# Side-chain swaps in a minibinder against MsrB

The target is the bacterial peptide methionine sulfoxide reductase MsrB.

Target sequence: MKKIDKPDEYWQEHLTDEQYHICRLRGTELPFSGTLLHHRESGNYLCTCCKTPLFSHQNKYDSGCGWPSFDAPLSADVIRYLPDDSHGMQRTEIRCAACDSHLGHVFEDGPAATTGERYCVNSVSLYFRGDSVS

Starting binder: DIFKLLELLKEAMEKFQDEFLEFLEGGLSRETIERFRERTRKMEEEFEEALEELEKQVKTKKERKAFERFMAMFFAMFEYMKYKLKKLARRLQ

Predicted starting complex, target first:
Amino acid sequence: MKKIDKPDEYWQEHLTDEQYHICRLRGTELPFSGTLLHHRESGNYLCTCCKTPLFSHQNKYDSGCGWPSFDAPLSADVIRYLPDDSHGMQRTEIRCAACDSHLGHVFEDGPAATTGERYCVNSVSLYFRGDSVS
Amino acid sequence: DIFKLLELLKEAMEKFQDEFLEFLEGGLSRETIERFRERTRKMEEEFEEALEELEKQVKTKKERKAFERFMAMFFAMFEYMKYKLKKLARRLQ
């Protein structure tokens, strides 16, 4: 997969302040506030920054955690995984593998019937593209 | 019961989040923003104290997971509120 290597000034100019705070500075949106939290339409969820497809609606589920949740990405190659020890917790940060945008975290408390994984992702880090896009 | 206590804390957090969203819709001034920043700091301290006491009651892996889910929510809410309030304060200087 091709990397997208842009300086911080590019992202500051092309993202809203909130998008920049969350996607580039590793902020997190308020729980239960995201526009995609209850979104159920058929389609794909793309990286807000670079538009790389990251998740499918087929993998989206209601976890009750306060953020959009997916049990798998479209491919392991589109996600970069990093350890995160912040706040005395041991979590795994997830980023867009193409542009390094912060997405959120992945946990092992997902649905046992499928993958057992919960990709917990900020709505602000995603752009939804419906299947009937032309 | 730690799960019941976590639920009560979640309800209190949701109530404060509603207060914050209502504050954002009101008339903003340097004085009202600074007052809300102080209220936010005070609320964060109260939650931190409650969480410290609650953590002492965490014994099982299931309880630890529930506690850590709440901690993630707690940090996300207060970090975002502090970011937003700081940004608003800069605009009115």

All structures and binding outcomes here are computed predictions, with no affinity measurements behind them.

## Leu21 to Gly, Arg69 to Phe and Arg91 to Leu

The variant with these three binder swaps is predicted to bind far worse than the starting design. Arg69, on the binder's third helix, forms a salt bridge with target Asp109, and Phe gives that up to rest against target Cys65. Binder positions 21 and 91 lose their faint contacts with target Leu30 and Asp17, respectively. The lost charge pair is a plausible cost, as is a flexible glycine in the first helix, but the effects can't be separated.

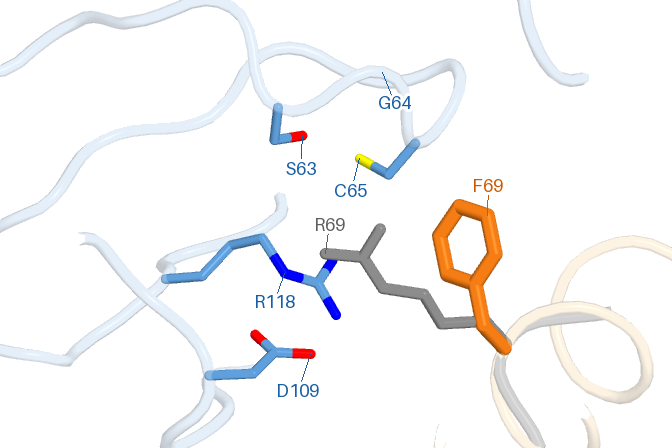
Arg69 to Phe near target Cys65, Asp109 and Arg118, with the old side chain gray, the new one orange and target residues blue. Dashes in these pictures mark polar contacts in a single prediction; the text follows the consensus of the predictions, so the two can differ.

## Glu68 to Asn, Ala76 to Lys and Lys87 to Leu

With these swaps, the binder is expected to grip far more loosely than the starting design, which remains the current lead. No reliable bound arrangement emerges, so only the old contacts offer clues. Glu68 grazes target Met89, Lys87 pairs with target Asp17, and Ala76 nestles against target Thr28 and Trp67. A long, charged lysine may not fit where that small methyl group sits.

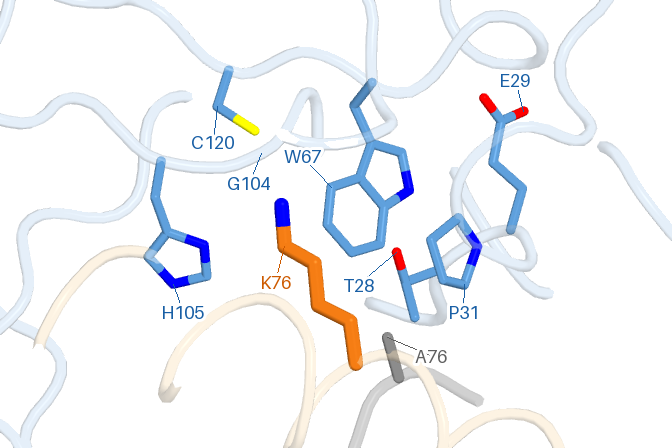
Ala76 to Lys, with target Thr28, Pro31 and Trp67.

## Tyr80 to Ile, Tyr83 to Phe and Lys87 to Asn

When these swaps are modeled, the complex is strongly destabilized, and the binder's placement becomes uncertain. In the current lead, Tyr80 hydrogen-bonds to target Glu18 and leans on Leu30, while Tyr83 lies against target His21. The variant strips both hydroxyls, one aromatic ring and the charge facing target Asp17, which may be too much to remove from one stretch of helix.

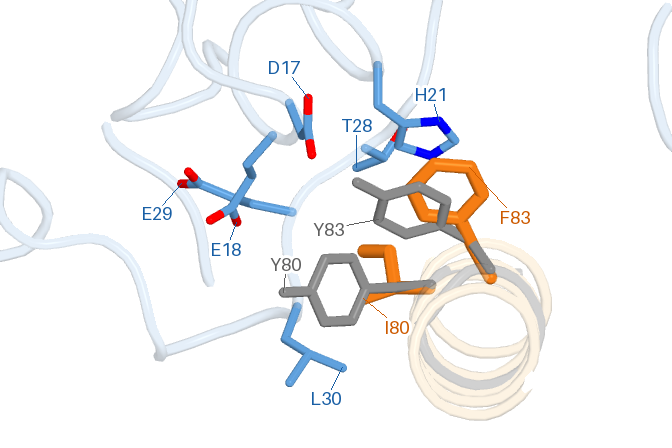
Tyr80 to Ile and Tyr83 to Phe, laid onto the earlier design's pose near target Glu18, His21 and Leu30.

## Gln17 to Trp and Phe75 to Tyr

This variant probably binds far worse, going by the prediction. It has no dependable docked position either. Gln17, on the binder's first helix, normally touches target Leu30 and hydrogen-bonds to the Pro31 backbone, while Phe75 covers target His87 and Met89. Both replacements are larger, so crowding at either site is possible.

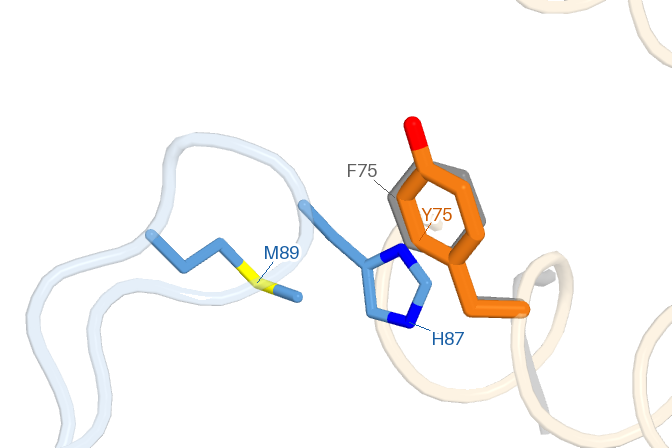
Phe75 to Tyr beside target His87 and Met89.

## Met77 to Leu

Met77 to Leu leaves a weaker predicted binder. Methionine sits against target Leu30, whereas leucine only brushes it, and binder Lys87 also loses its packing against target Asp17. Since both side chains are hydrophobic, shape is the likely issue: the longer, unbranched methionine seems to reach this loop better.

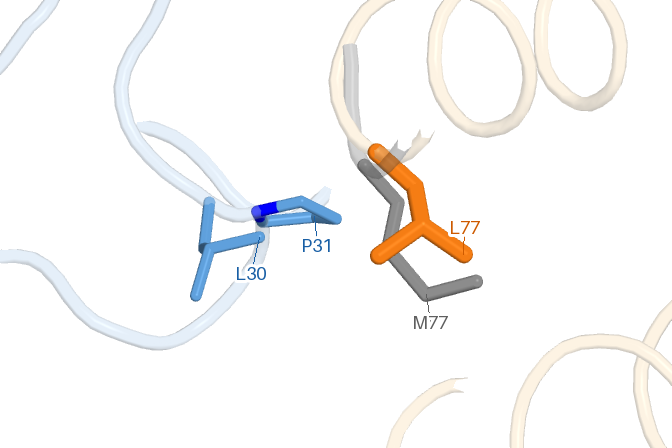
Met77 to Leu beside target Leu30 and Pro31.

## Gln17 to Leu and Lys87 to His

This variant is predicted to bind worse than the current lead. Binder Leu17 still meets target Leu30 but cannot hydrogen-bond to the Pro31 backbone. Binder His87 still touches target Asp17, without the salt bridge. Each swap keeps the packing and drops a polar interaction, so either could be responsible.

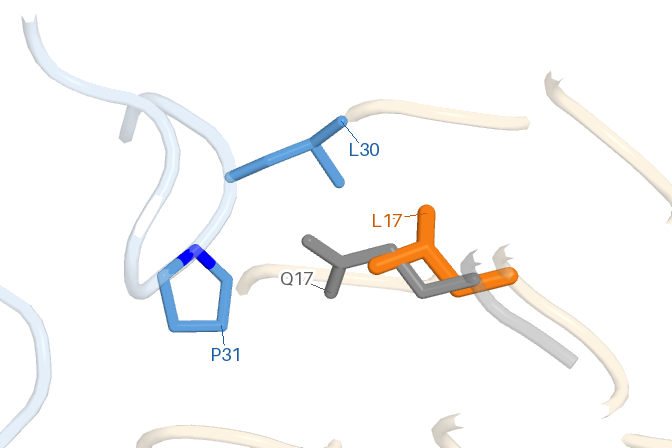
Gln17 to Leu beside target Leu30 and Pro31.

## Ala72 to Tyr

Once Ala72 becomes Tyr, the binder is expected to grip more tightly, and this variant becomes the current lead. Alanine, on the third helix, hardly reaches target Trp67, Met89 and Arg91. Tyrosine settles against target Trp67, Arg91, His105 and Phe107 and hydrogen-bonds to His105. Binder Tyr80 also gains packing against target Glu18.

This single swap suggests that alanine leaves useful space empty. A ring with a polar tip suits a site that offers both aromatic surfaces and a hydrogen-bond partner.

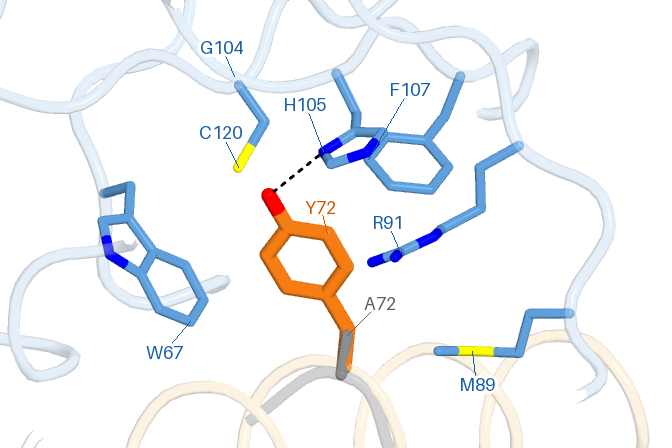
Ala72 to Tyr among target Trp67, Arg91, His105 and Phe107.

## Met73 to Leu, Phe75 to Val and Lys87 to Pro

Modeling these swaps on the Tyr72 design strongly destabilizes the complex. Leu73 and Val75 keep their predecessors' target partners, but Pro87 loses target Asp17. Elsewhere, binder Lys65 gains contact with target Asp109, while Gln17 and Tyr80 lose their hydrogen bonds and Phe20 leaves target Leu30. Proline lacks the backbone NH that a helix relies on, so a distorted third helix could explain such scattered losses.

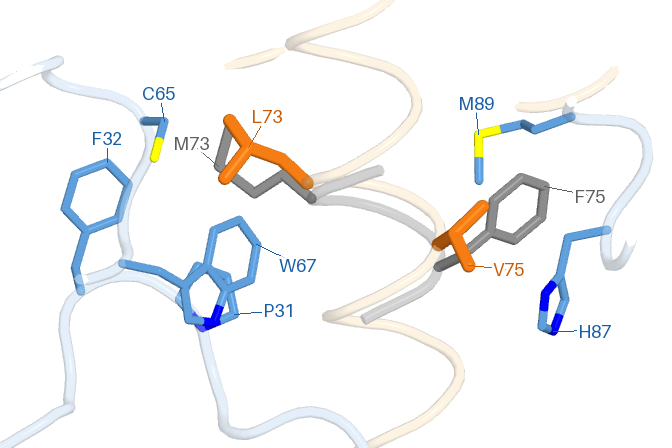
Met73 to Leu and Phe75 to Val, with target Pro31, Trp67, His87 and Met89.

## Lys87 to Leu

The Lys87 to Leu variant probably binds about equally in the prediction, and the current lead stays. Leucine loses the salt bridge and only skims target Asp17, so that charge pair appears dispensable here. This shifts suspicion in the earlier variants toward the accompanying swaps, or toward proline itself, although those made before Tyr72 may have depended more on the bridge.

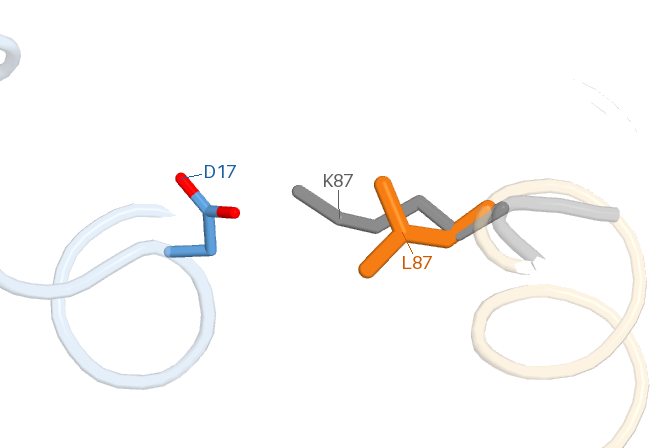
Lys87 to Leu beside target Asp17.

## Phe75 to His and Tyr83 to Trp

Together, these swaps make a stronger predicted binder, and both carry forward. His75 keeps contact with target His87 but gives up Met89, against which binder Met71 now rests. Where Tyr83 lay against target His21 alone, Trp83 spreads across Asp17, Glu18 and His21 and hydrogen-bonds to His21. The broader ring is an attractive explanation, but neither swap is tested alone.

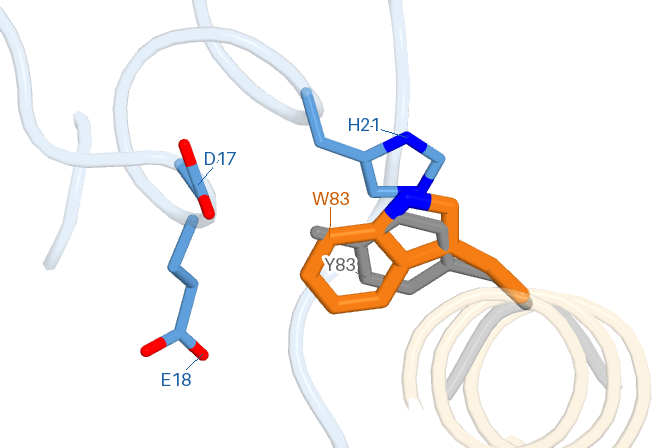
Tyr83 to Trp against target Asp17, Glu18 and His21.

## Met73 to Gln and Arg91 to Lys

This variant is predicted to bind about as well as the current lead, and it is not kept. Gln73 retains target Pro31 and Trp67, loses Phe32 and adds a hydrogen bond to the Cys65 backbone, which looks like an even trade. Neither Arg nor Lys at binder position 91 holds a lasting target contact in this comparison.

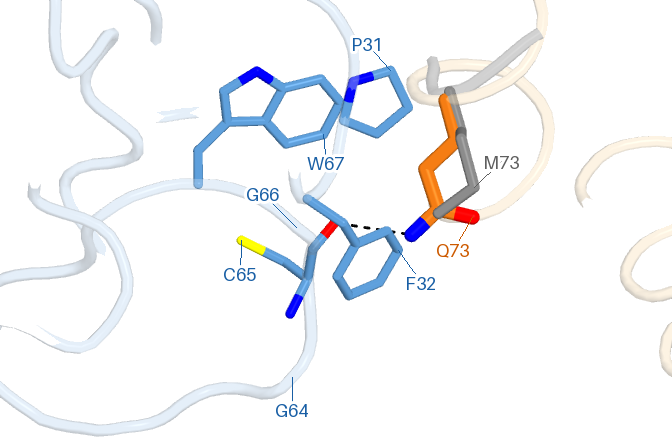
Met73 to Gln among target Pro31, Phe32, Cys65 and Trp67.

## Tyr72 to Glu, Met73 to Asp and Met77 to Trp

After these swaps, the expected grip is far looser than the current lead's. Glu72 keeps only target Phe107 from tyrosine's site, and Asp73 loses target Phe32. Trp77 touches target Pro31 as well as Leu30, but binder Gln17 and Phe20 lose their hold on that loop. The acids probably pay for shedding water beside aromatic residues, and the bulky Trp may push the first helix away.

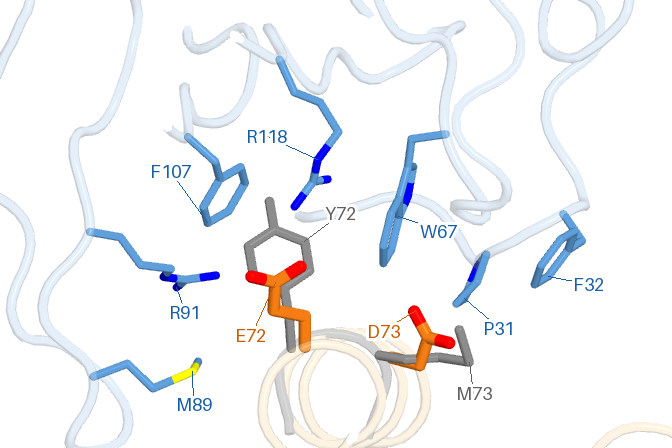
Tyr72 to Glu and Met73 to Asp near target Pro31, Trp67 and Phe107.

## Gln57 to Glu and Lys87 to Leu

When these swaps are modeled, the complex is essentially unaffected, so the current lead stands. Position 57, on the binder's second helix, stays out of the interface as either residue. Leu87 again gives up the salt bridge with target Asp17 at no evident cost.

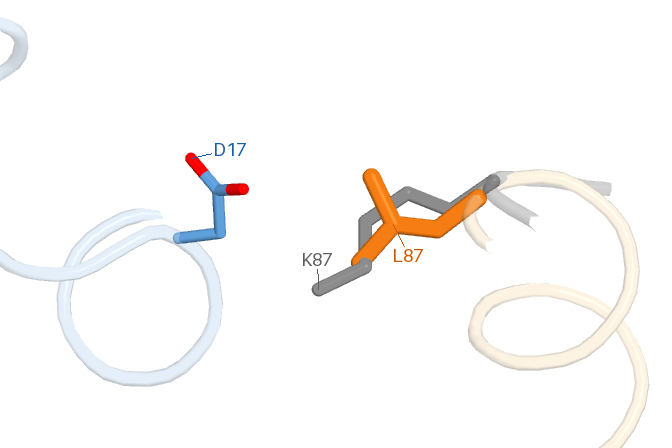
Lys87 to Leu next to target Asp17.

## Met73 to Gln

By itself, Met73 to Gln probably binds about equally according to the model, and the current lead keeps Met. Glutamine again exchanges contact with target Phe32 for a bond to the Cys65 backbone. A new hydrogen bond need not be a net gain when it costs hydrophobic contact.

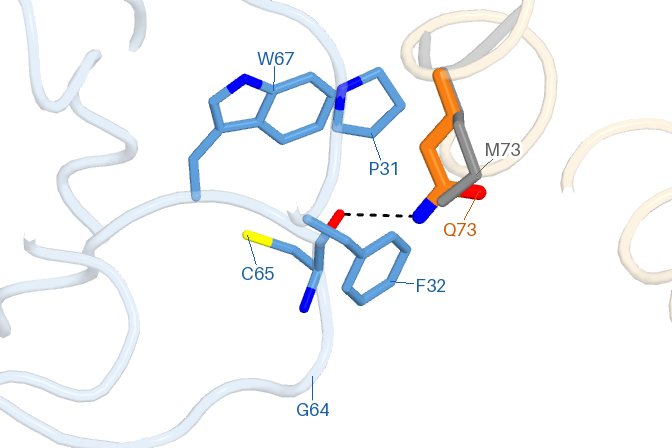
Met73 to Gln, with target Pro31, Phe32, Cys65 and Trp67.

## Met13 to Arg, Lys65 to Ile and Met73 to Gln

These swaps leave a stronger predicted binder, which becomes the current lead. Met13 and Lys65 have no persistent target contacts in the previous lead, whereas Arg13 reaches target Pro31 and Ile65 rests against target Asp109. Gln73 makes the same trade as before. Binder Arg69 also gains a hydrogen bond to the Asp109 backbone, and Glu79 gains packing against target His87. Since Gln73 alone is neutral, the benefit probably involves Arg13, Ile65 or their combination with it.

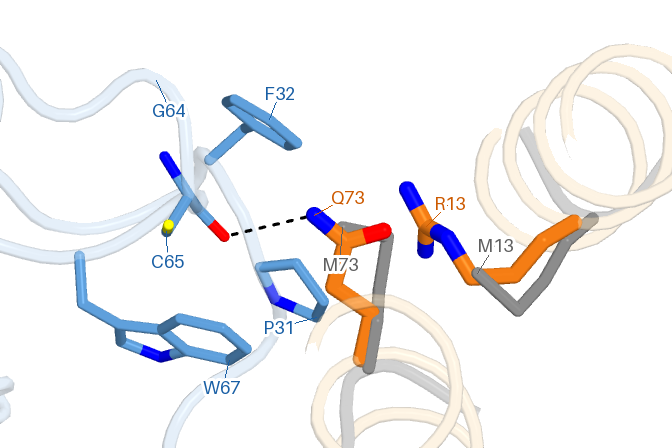
Met73 to Gln and Met13 to Arg near target Pro31, Phe32, Cys65 and Trp67.

## Glu79 to Gln

The Glu79 to Gln variant is predicted to bind about as well, and it is not carried forward. Glutamate touches and hydrogen-bonds to target His87, while glutamine bonds to the target's Thr28 backbone instead. Binder His75 picks up a hydrogen bond to His87, which may compensate.

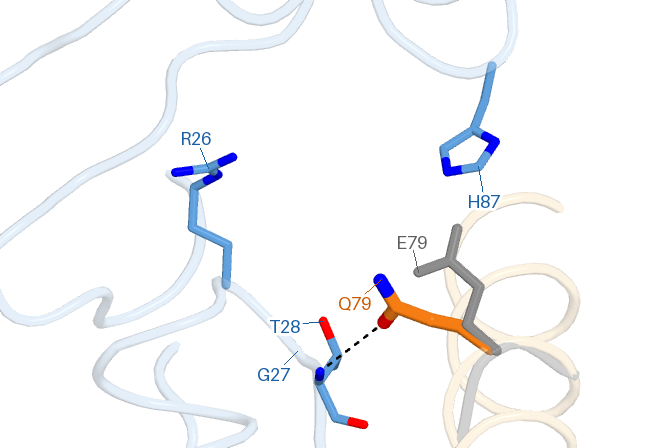
Glu79 to Gln near target Thr28 and His87.

## Gln17 to Ile and His75 to Met

With these swaps, the binder is expected to grip far more loosely than the current lead. Ile17 touches target Pro31 but loses both Leu30 and the backbone hydrogen bond. Met75 adds target Met89 to its contact with His87. Other binder residues shift too: Arg13 moves from target Pro31 to Phe32, and Arg69 switches its backbone partner from target Asp109 to Ser63. Losing the glutamine may unsettle the fit, though Met75 can't be cleared.

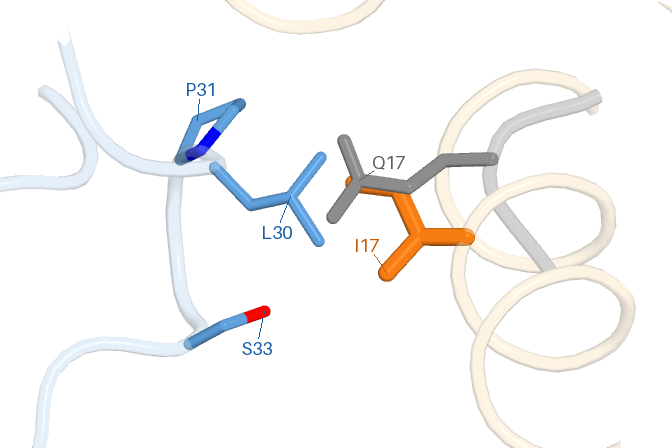
Gln17 to Ile beside target Leu30, Pro31 and Ser33.

## Glu68 to His

Modeling Glu68 to His leaves the complex about as stable, and the current lead is unchanged. Both side chains only graze target Met89, so this position seems to contribute little.

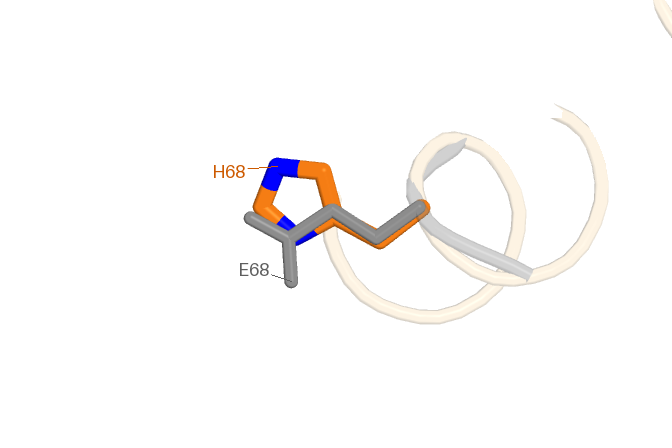
Glu68 to His, with no target residue close enough to be drawn.

## The final design and what MsrB wants

The best design carries Met13 to Arg, Lys65 to Ile, Ala72 to Tyr, Met73 to Gln, Phe75 to His and Tyr83 to Trp. It is predicted to bind far better than the starting design, with a confidently modeled interface.

Final binder: DIFKLLELLKEAREKFQDEFLEFLEGGLSRETIERFRERTRKMEEEFEEALEELEKQVKTKKERIAFERFMYQFHAMFEYMKWKLKKLARRLQ

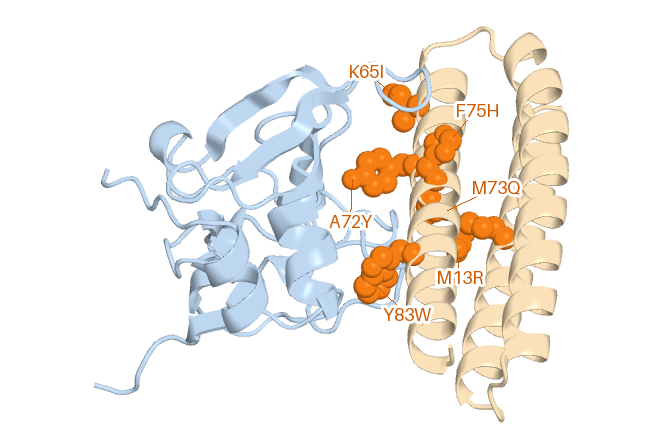
The final complex, with the target pale blue, the binder pale orange and side chains that differ from the start as orange spheres.

The predictions favor a third helix that presents large aromatic side chains. The clearest case is Tyr72, which fills the site around target Trp67, His105 and Phe107. Trp83 against target Asp17, Glu18 and His21 is favored together with His75 against target His87. Tyr80, spanning target Glu18 and Leu30, also looks worth keeping.

At the target's Leu30 and Pro31 loop, they favor flexible Met77 over Leu, with Phe20 alongside and Gln17 bonding to the backbone. Every variant replacing that glutamine fares worse, although each includes another swap. Arg13 and Ile65 help as part of a set, and Arg69 supplies a positive partner for target Asp109. Binder position 73 accepts Met or Gln, 79 accepts Glu or Gln, and 57, 68 and 87 tolerate some change.

On the evidence of combined swaps, the predictions argue against acids at binder positions 72 and 73, a long charged residue in place of Ala76, and glycine or proline within the helices.